# Fitting a nanobody to the strands and loops of a cupin

A surface that mixes hydrophobic side chains, histidines and exposed backbone poses a chemical problem: a binder must displace water from the oily parts while replacing the hydrogen bonds of any polar group it buries. The target here, a cupin domain-containing protein, presented such a surface to a nanobody. All structures and effects on binding were computed, and none was tested experimentally.

Target sequence: MVEPVNLKEHIEYSTGSVVSRTLKENRAGTITLFAFDAGQGLSEHSAPFDAVVQVIDGEGRFIIGGEEHDLKSGQLIIMPANVPHAVRAKQKFKMLLTMLRA

Starting nanobody: DVQLVESGGGLVQPGGSLRLSCAASGFTFSSYGVGWFRQAPGKEREFIGSISSKGNTKFYAVSEKGRFTISRDNSKNTLYLQMNSLRPEDTAVYYCAAGDDTFFEDSVEYWGQGTLVTVSS

Modelled complex:
Amino acid sequence: MVEPVNLKEHIEYSTGSVVSRTLKENRAGTITLFAFDAGQGLSEHSAPFDAVVQVIDGEGRFIIGGEEHDLKSGQLIIMPANVPHAVRAKQKFKMLLTMLRA
Amino acid sequence: DVQLVESGGGLVQPGGSLRLSCAASGFTFSSYGVGWFRQAPGKEREFIGSISSKGNTKFYAVSEKGRFTISRDNSKNTLYLQMNSLRPEDTAVYYCAAGDDTFFEDSVEYWGQGTLVTVSS
């Protein structure tokens, strides 16, 4: 995409669900927007790639290696490859996910 | 021995509705996230949406939000896709898939063979 986008406006919440929008994908990785409704989440798992998460709206809870981290809009966290992690939305929030395939 | 078998495809007019089913066997269905992809002729396979193993979290691609509804029945080992307000652009082969609950698109372990949906006058 050649024009700037406003990340918060580029994806909308959906009741009772999580919505995703892939902005870019190639062999080096992905850039994806997510919008979580309240009460939604991602179960604990691990992946063979580092995942860089930036919260862009609201507040999300990230459980990484068993430790809880609450991130507000404007904060970034890295979920390292092969470390179990989970995501919880006590309230609705949006994040930008960059998956690094290296 | 693992099978994902899609059914319910066919010809439908624009504005119509269609319900796809995916019958699973050969694995513990209730332990997997499951979802739908589609591939139109000459295009890359595209994620439509997924639902967590317990059924409590649904993921949708932006383009399908509001028209498509994903559900599952773990007692019948079946995944569903309800498609409403169909458009000619929805013409594609629709695939069922099984993988992890999280980052489903990158974790698919099992694929179905596909069922064709044609939206045309």

Residues are numbered sequentially along each chain, and replacements always belong to the binder. Each mutant was built from and compared with the incumbent, the best design so far.

## T57P, F59Y and D106T

The first mutant combined T57P and F59Y in the CDR2 loop with D106T in CDR3. The starting design had no reliable placement on the target, so the original contacts were unknown. The mutant ranked lower. Its placement was also uncertain, leaving no contacts to explain the result.

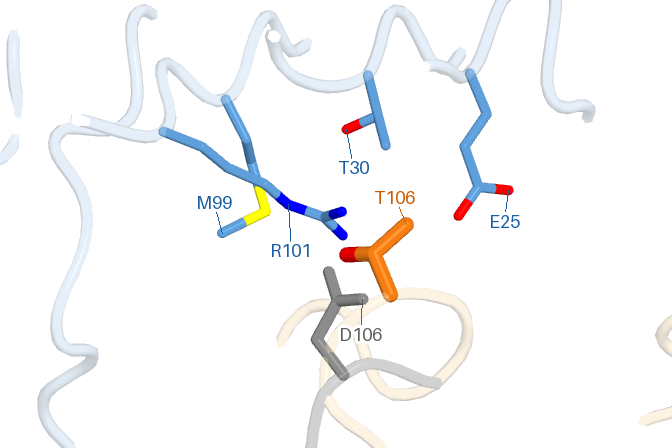
D106T is shown near target E25, T30, M99 and R101, with the old side chain gray, the new one orange and target residues blue. The close-ups each come from a single predicted structure, whose polar contacts are dashed; the text counts only contacts that most of the models share.

## N56E, T57S and F103D

N56E and T57S altered CDR2, while F103D exchanged a CDR3 ring for an acid, all at positions without known partners. Predicted binding was weaker. The added negative charge came with no dependable pose, and the cause stayed open.

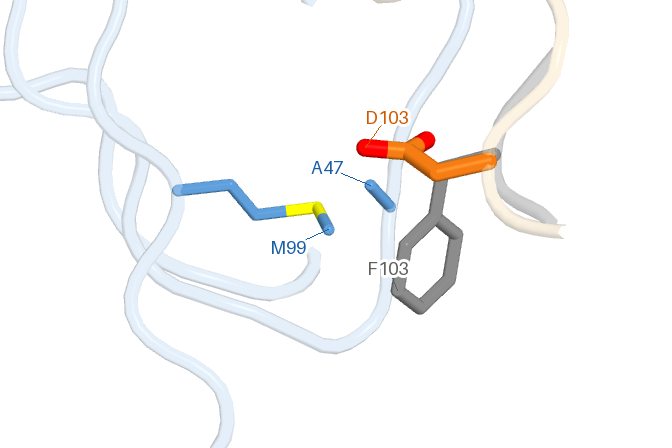
F103D appears beside target A47 and M99, with the old binder laid onto the new pose.

## G99W, T102Q and D106S

Within the still unplaced CDR3, G99W added bulk, T102Q lengthened a polar side chain and D106S removed a charge. This mutant ranked below the start, and its geometry was too uncertain to interpret.

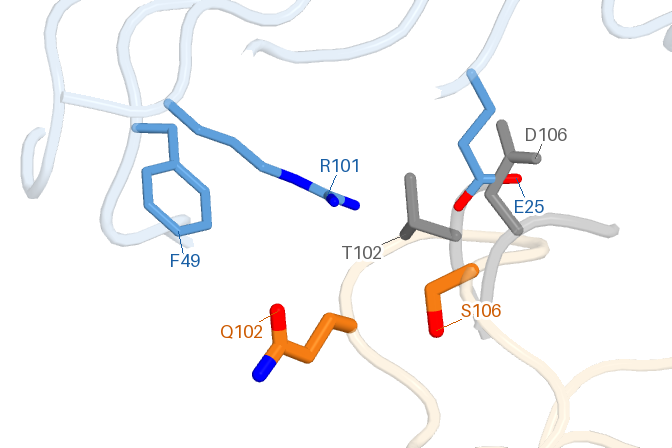
T102Q and D106S are drawn with target E25, F49 and R101, the old binder overlaid on the new pose.

## F59Y

F59Y alone added a hydroxyl to a CDR2 ring whose neighbors were unknown. The modelled interaction got weaker. Phenylalanine was thus preferred in this background, although no trustworthy structure showed why.

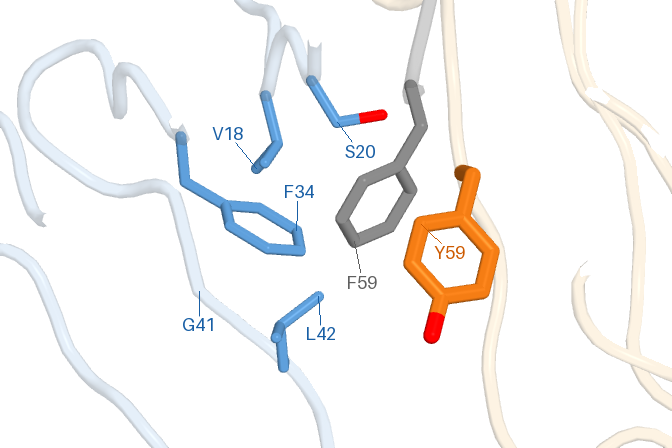
F59Y is shown among target V18, S20, F34, G41 and L42.

## G55D

G55D put a carboxylate on a CDR2 glycine with no established contacts. Predicted binding was stronger, and the mutant became the incumbent. The nanobody now had a credible pose, in which D55 hydrogen-bonded to target S43 and formed a salt bridge with target R88. Glycine has no side chain to offer, so aspartate plausibly gave the loop a polar anchor.

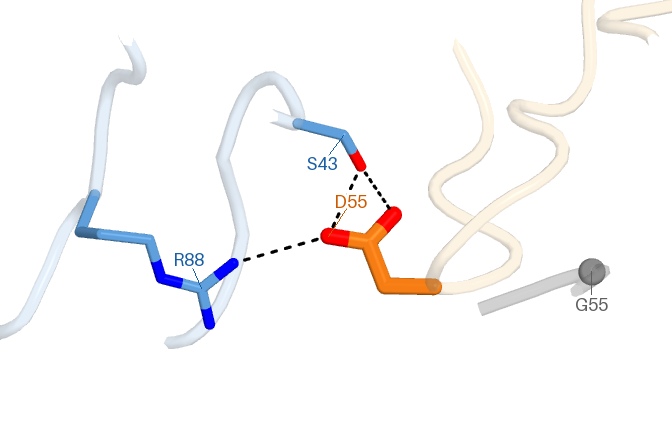
G55D appears with target S43 and R88, the old binder superimposed on the new pose.

## T102Q, F103Y and S107T

T102Q, F103Y and S107T enlarged three CDR3 residues. T102 had rested against target H45, while the other two lacked stable partners. The mutant ranked far lower and could no longer be placed reliably. Disturbed packing near H45 was possible, but no single replacement could be blamed.

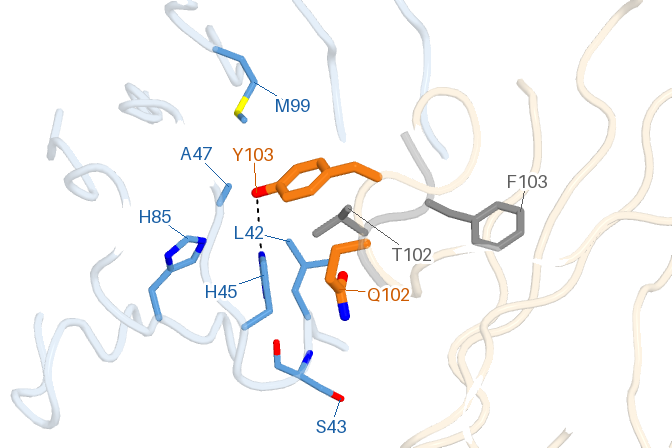
F103Y and T102Q are shown near target L42, H45, A47, H85 and M99.

## S31D, D55G and T102S

S31D changed a CDR1 residue with no lasting contact, D55G removed the partner of target S43 and R88, and T102S trimmed the side chain against target H45. Predicted binding was much weaker, and the pose became uncertain. Undoing G55D was a likely contributor, given that replacement's effect alone.

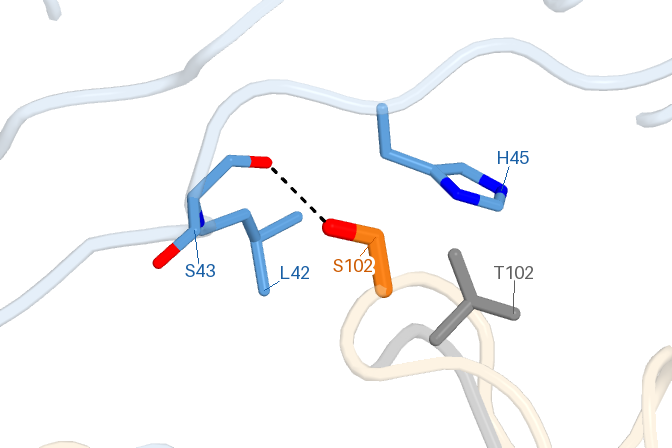
T102S is drawn beside target L42, S43 and H45.

## D106S, S107I and V108P

D106S, S107I and V108P rewrote a stretch of CDR3. D106 had formed a salt bridge with target R101, whereas S107 and V108 made no persistent contact. The modelled interaction got much stronger, and all three replacements joined G55D in the incumbent.

S106 now lay against target P48, I107 grazed R101, and P108 had no steady partner. Elsewhere, binder F104 gained packing against target S20 and F34, as did binder D55 against L42. Proline restricts the backbone, so the new stretch may have shaped the loop to seat F104, though the replacements were never separated. D106S had also appeared in a lower-ranked mutant, so it could not simply take the credit.

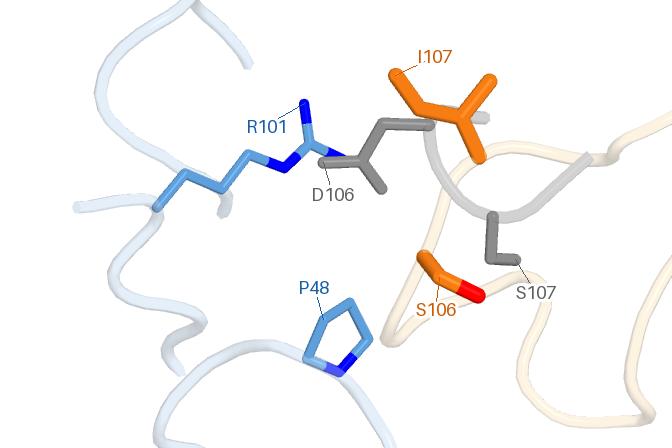
D106S and S107I appear with target P48 and R101, the old binder laid onto the new pose.

## K58P

K58P introduced proline where the CDR2 backbone hydrogen-bonded to the backbone of target V18. The mutant ranked far below the incumbent. P58 kept that bond and touched target S17, and binder F104 gained target L42 and L97. However, binder D55 lost its packing against L42 and S43 and its bond to the S43 backbone. The rigid ring may have shifted this nearby anchor.

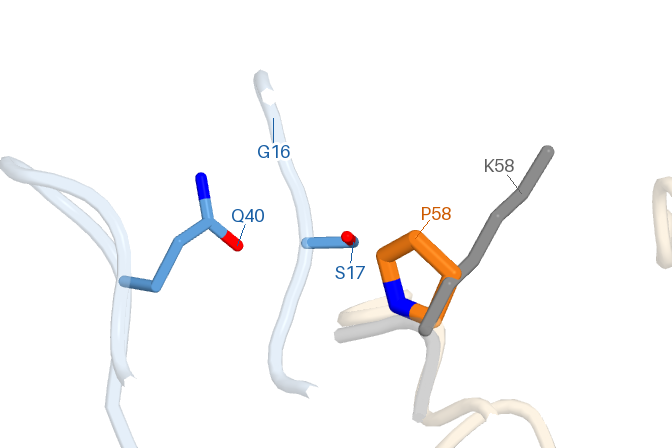
K58P is shown with target G16, S17 and Q40.

## D55A, F104P and E105H

This mutant carried D55A, F104P and E105H. D55 had engaged target L42 and S43, and F104 had covered S20 and F34. Binder E105 had hydrogen-bonded to target H45 and H85 while touching A47 and M99. Predicted binding was far weaker, with no reliable pose. Removing both carboxylates and the ring probably stripped support from both loops at once.

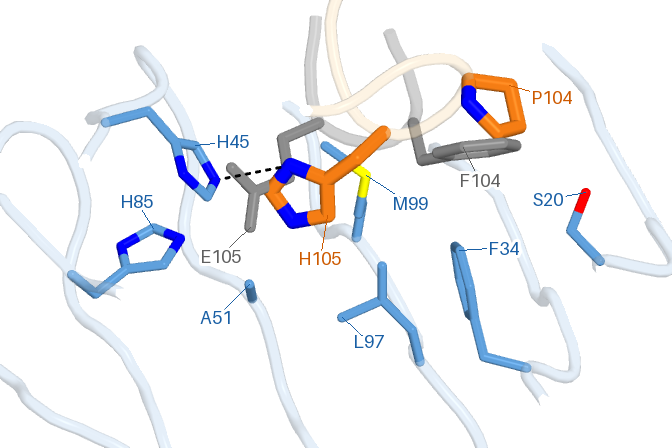
E105H and F104P are drawn among target S20, F34, H45, H85 and M99.

## D55K, F59M and F104L

D55K reversed the charge beside target S43, F59M replaced a ring lying against target V18, F34 and L42, and F104L replaced the ring against S20 and F34. The modelled interaction weakened greatly. K55 found no stable partner, M59 touched S20 in place of L42, and L104 retained only F34. Binder Y60 also lost target S17. Both polar anchoring and hydrophobic fit seemed to suffer.

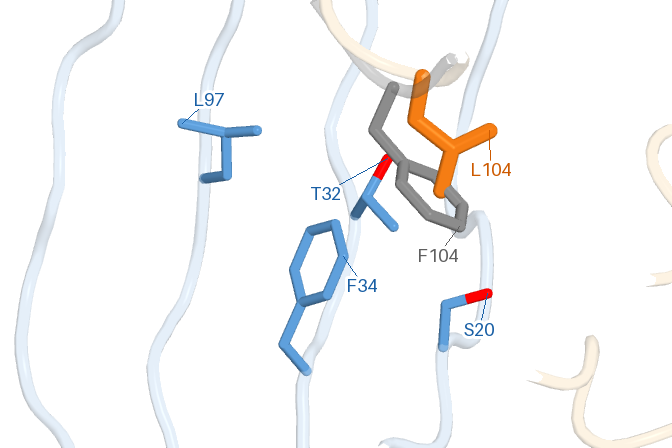
F104L appears near target S20, T32, F34 and L97.

## S53G, T102Q and I107T

S53G changed a CDR2 residue without a steady partner, T102Q one resting against target H45, and I107T one brushing target R101. This mutant ranked lower. Q102 made a hydrogen bond to H45, but G53 and T107 had no lasting contacts, and binder D55 lost its packing and its bond to the target S43 backbone. The new bond apparently did not repay those losses.

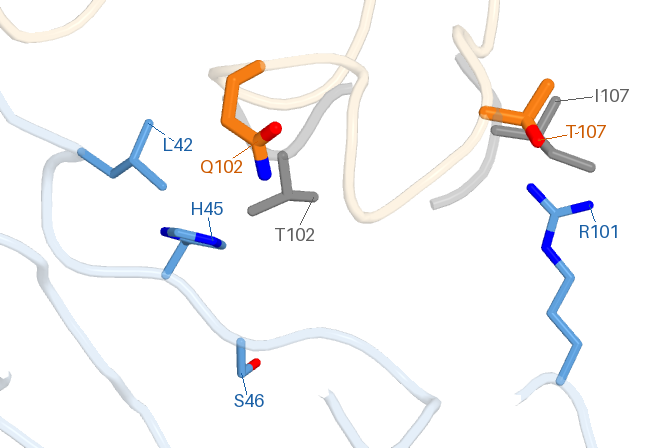
T102Q and I107T are shown with target L42, H45, S46 and R101.

## F59M

F59M alone put a flexible thioether in place of the ring against target V18, F34 and L42. Predicted binding became much weaker. M59 kept V18 and F34 and reached S20, but left L42. Although binder F104 picked up L42, binder D55 again lost its packing and its bond to the target backbone. The flat, rigid ring probably helped position CDR2 in a way that hydrophobicity alone could not.

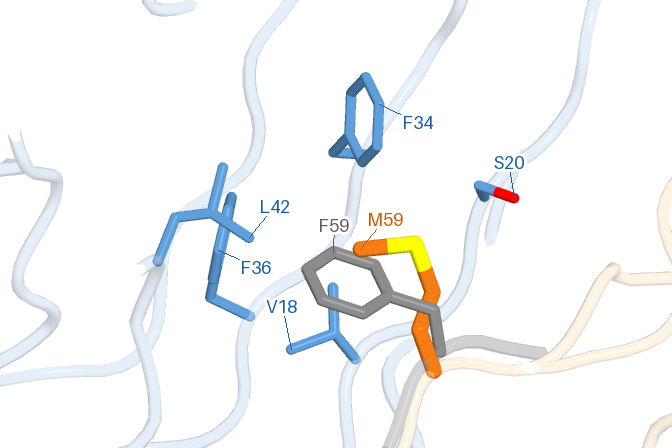
F59M is drawn among target V18, S20, F34, F36 and L42.

## F104P

F104P by itself removed the CDR3 ring that met target S20 and F34. The mutant ranked far lower and had no dependable placement. Proline both removes aromatic surface and constrains the backbone, and either effect could have been responsible.

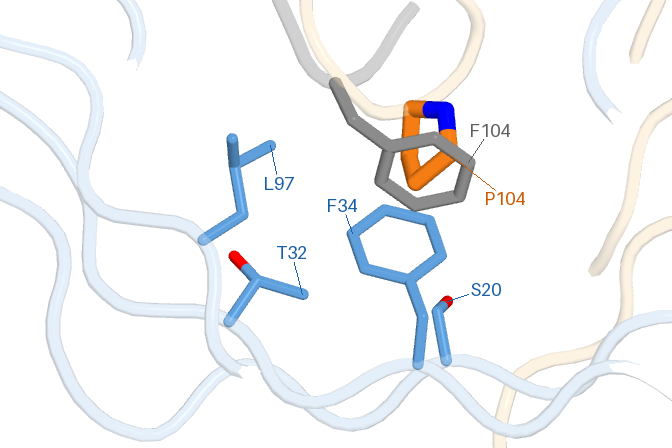
F104P appears beside target S20, T32, F34 and L97.

## S52V, D55T and F104L

S52V altered a CDR2 residue that grazed target L42, D55T the acid at L42 and S43, and F104L the ring at S20 and F34. The modelled interaction got much weaker. V52 still only brushed L42, T55 merely skimmed target G41, and L104 again kept F34 alone. The missing S43 hydrogen bonds and the smaller hydrophobic surface were both plausible causes.

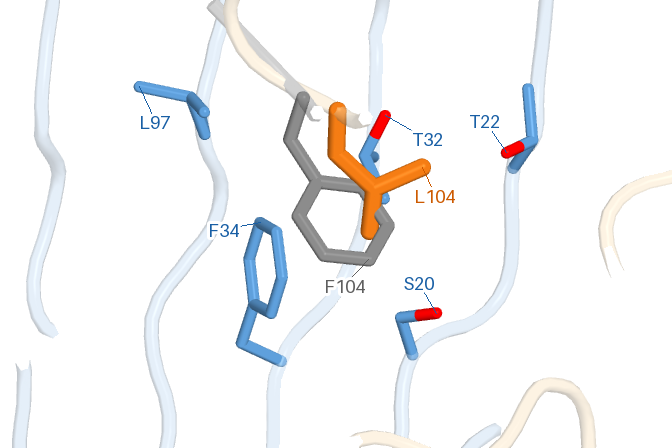
F104L is shown near target S20, T22, T32, F34 and L97.

## S52Y, K58R and F104Y

S52Y enlarged the residue skimming target L42, K58R kept the charge at the backbone link to target V18, and F104Y added a hydroxyl to the ring against S20 and F34. Predicted binding was far weaker.

Y52 nevertheless pressed against target L42, S43 and H45, hydrogen-bonding to the last two. R58 preserved the backbone link, and Y104 touched F34 and L97. Meanwhile, binder K54, D55 and V62 lost packing against target S43, L42 and V19, respectively. Added bulk may have displaced existing contacts, or the Y104 hydroxyl may have been costly to bury.

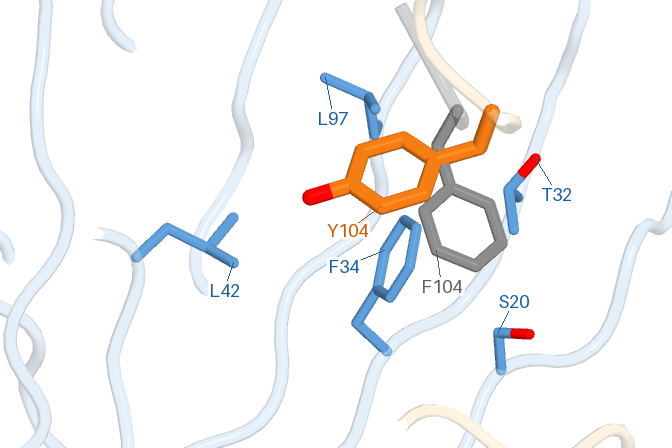
F104Y is drawn with target S20, T32, F34, L42 and L97.

## K54Q, D55N and K58W

K54Q, D55N and K58W neutralized three CDR2 residues. K54 had touched target S43 and bonded to the E44 backbone, D55 had held L42 and S43, and K58 had paired with the V18 backbone. The mutant ranked far lower. With its pose uncertain, lost charge could not be distinguished from tryptophan's bulk as the cause.

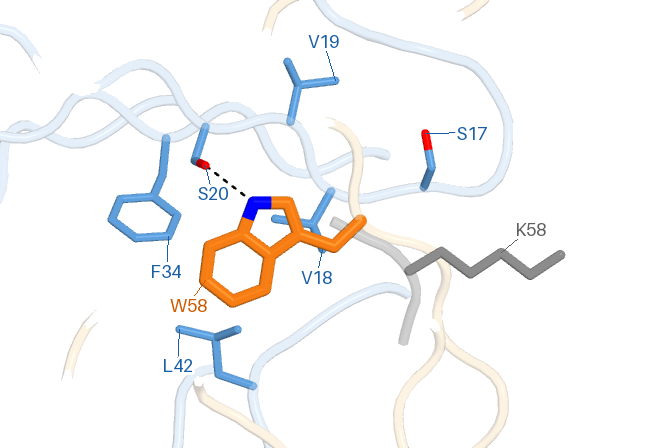
K58W appears near target S17, V18, V19, S20, F34 and L42.

## The design with G55D, D106S, S107I and V108P

The best design overall carried these four replacements, ranked far above the start and had a confidently predicted interface.

Final sequence: DVQLVESGGGLVQPGGSLRLSCAASGFTFSSYGVGWFRQAPGKEREFIGSISSKDNTKFYAVSEKGRFTISRDNSKNTLYLQMNSLRPEDTAVYYCAAGDDTFFESIPEYWGQGTLVTVSS

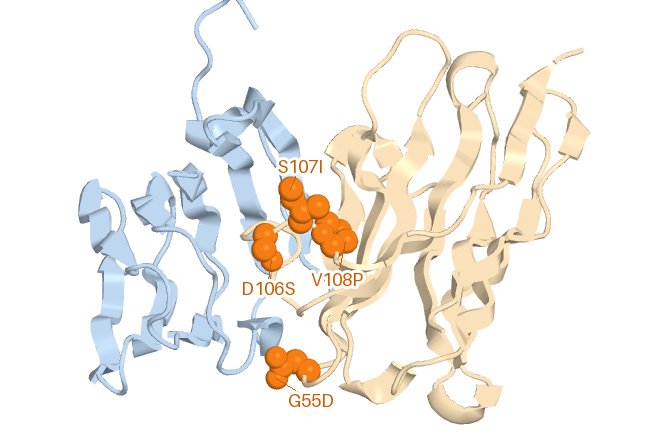
The whole final complex shows the target in pale blue and the binder in pale orange, with side chains that differ from the start as orange spheres.

## What this target wants from a binder

The predictions favored a binder that paired its backbone with the target strand at V18 and S20, using K58 and the framework residues Y60 and V62. Alongside, they favored phenylalanines at binder positions 59 and 104, both against target F34.

On the polar side, the preferred design placed a short acid, D55, at target S43, with binder K54 and T57 bonding to nearby target backbone. Its E105 carboxylate met target H45 and H85, with the compact T102 beside H45, though neither binder position was varied alone. Serine, isoleucine and proline at 106 to 108 were favored as a group.

The predictions argued against proline at 58 or 104 and methionine at 59, and every combination that replaced D55 ranked far lower. New contacts were a poor trade when they loosened D55's modelled hold on target L42 and S43.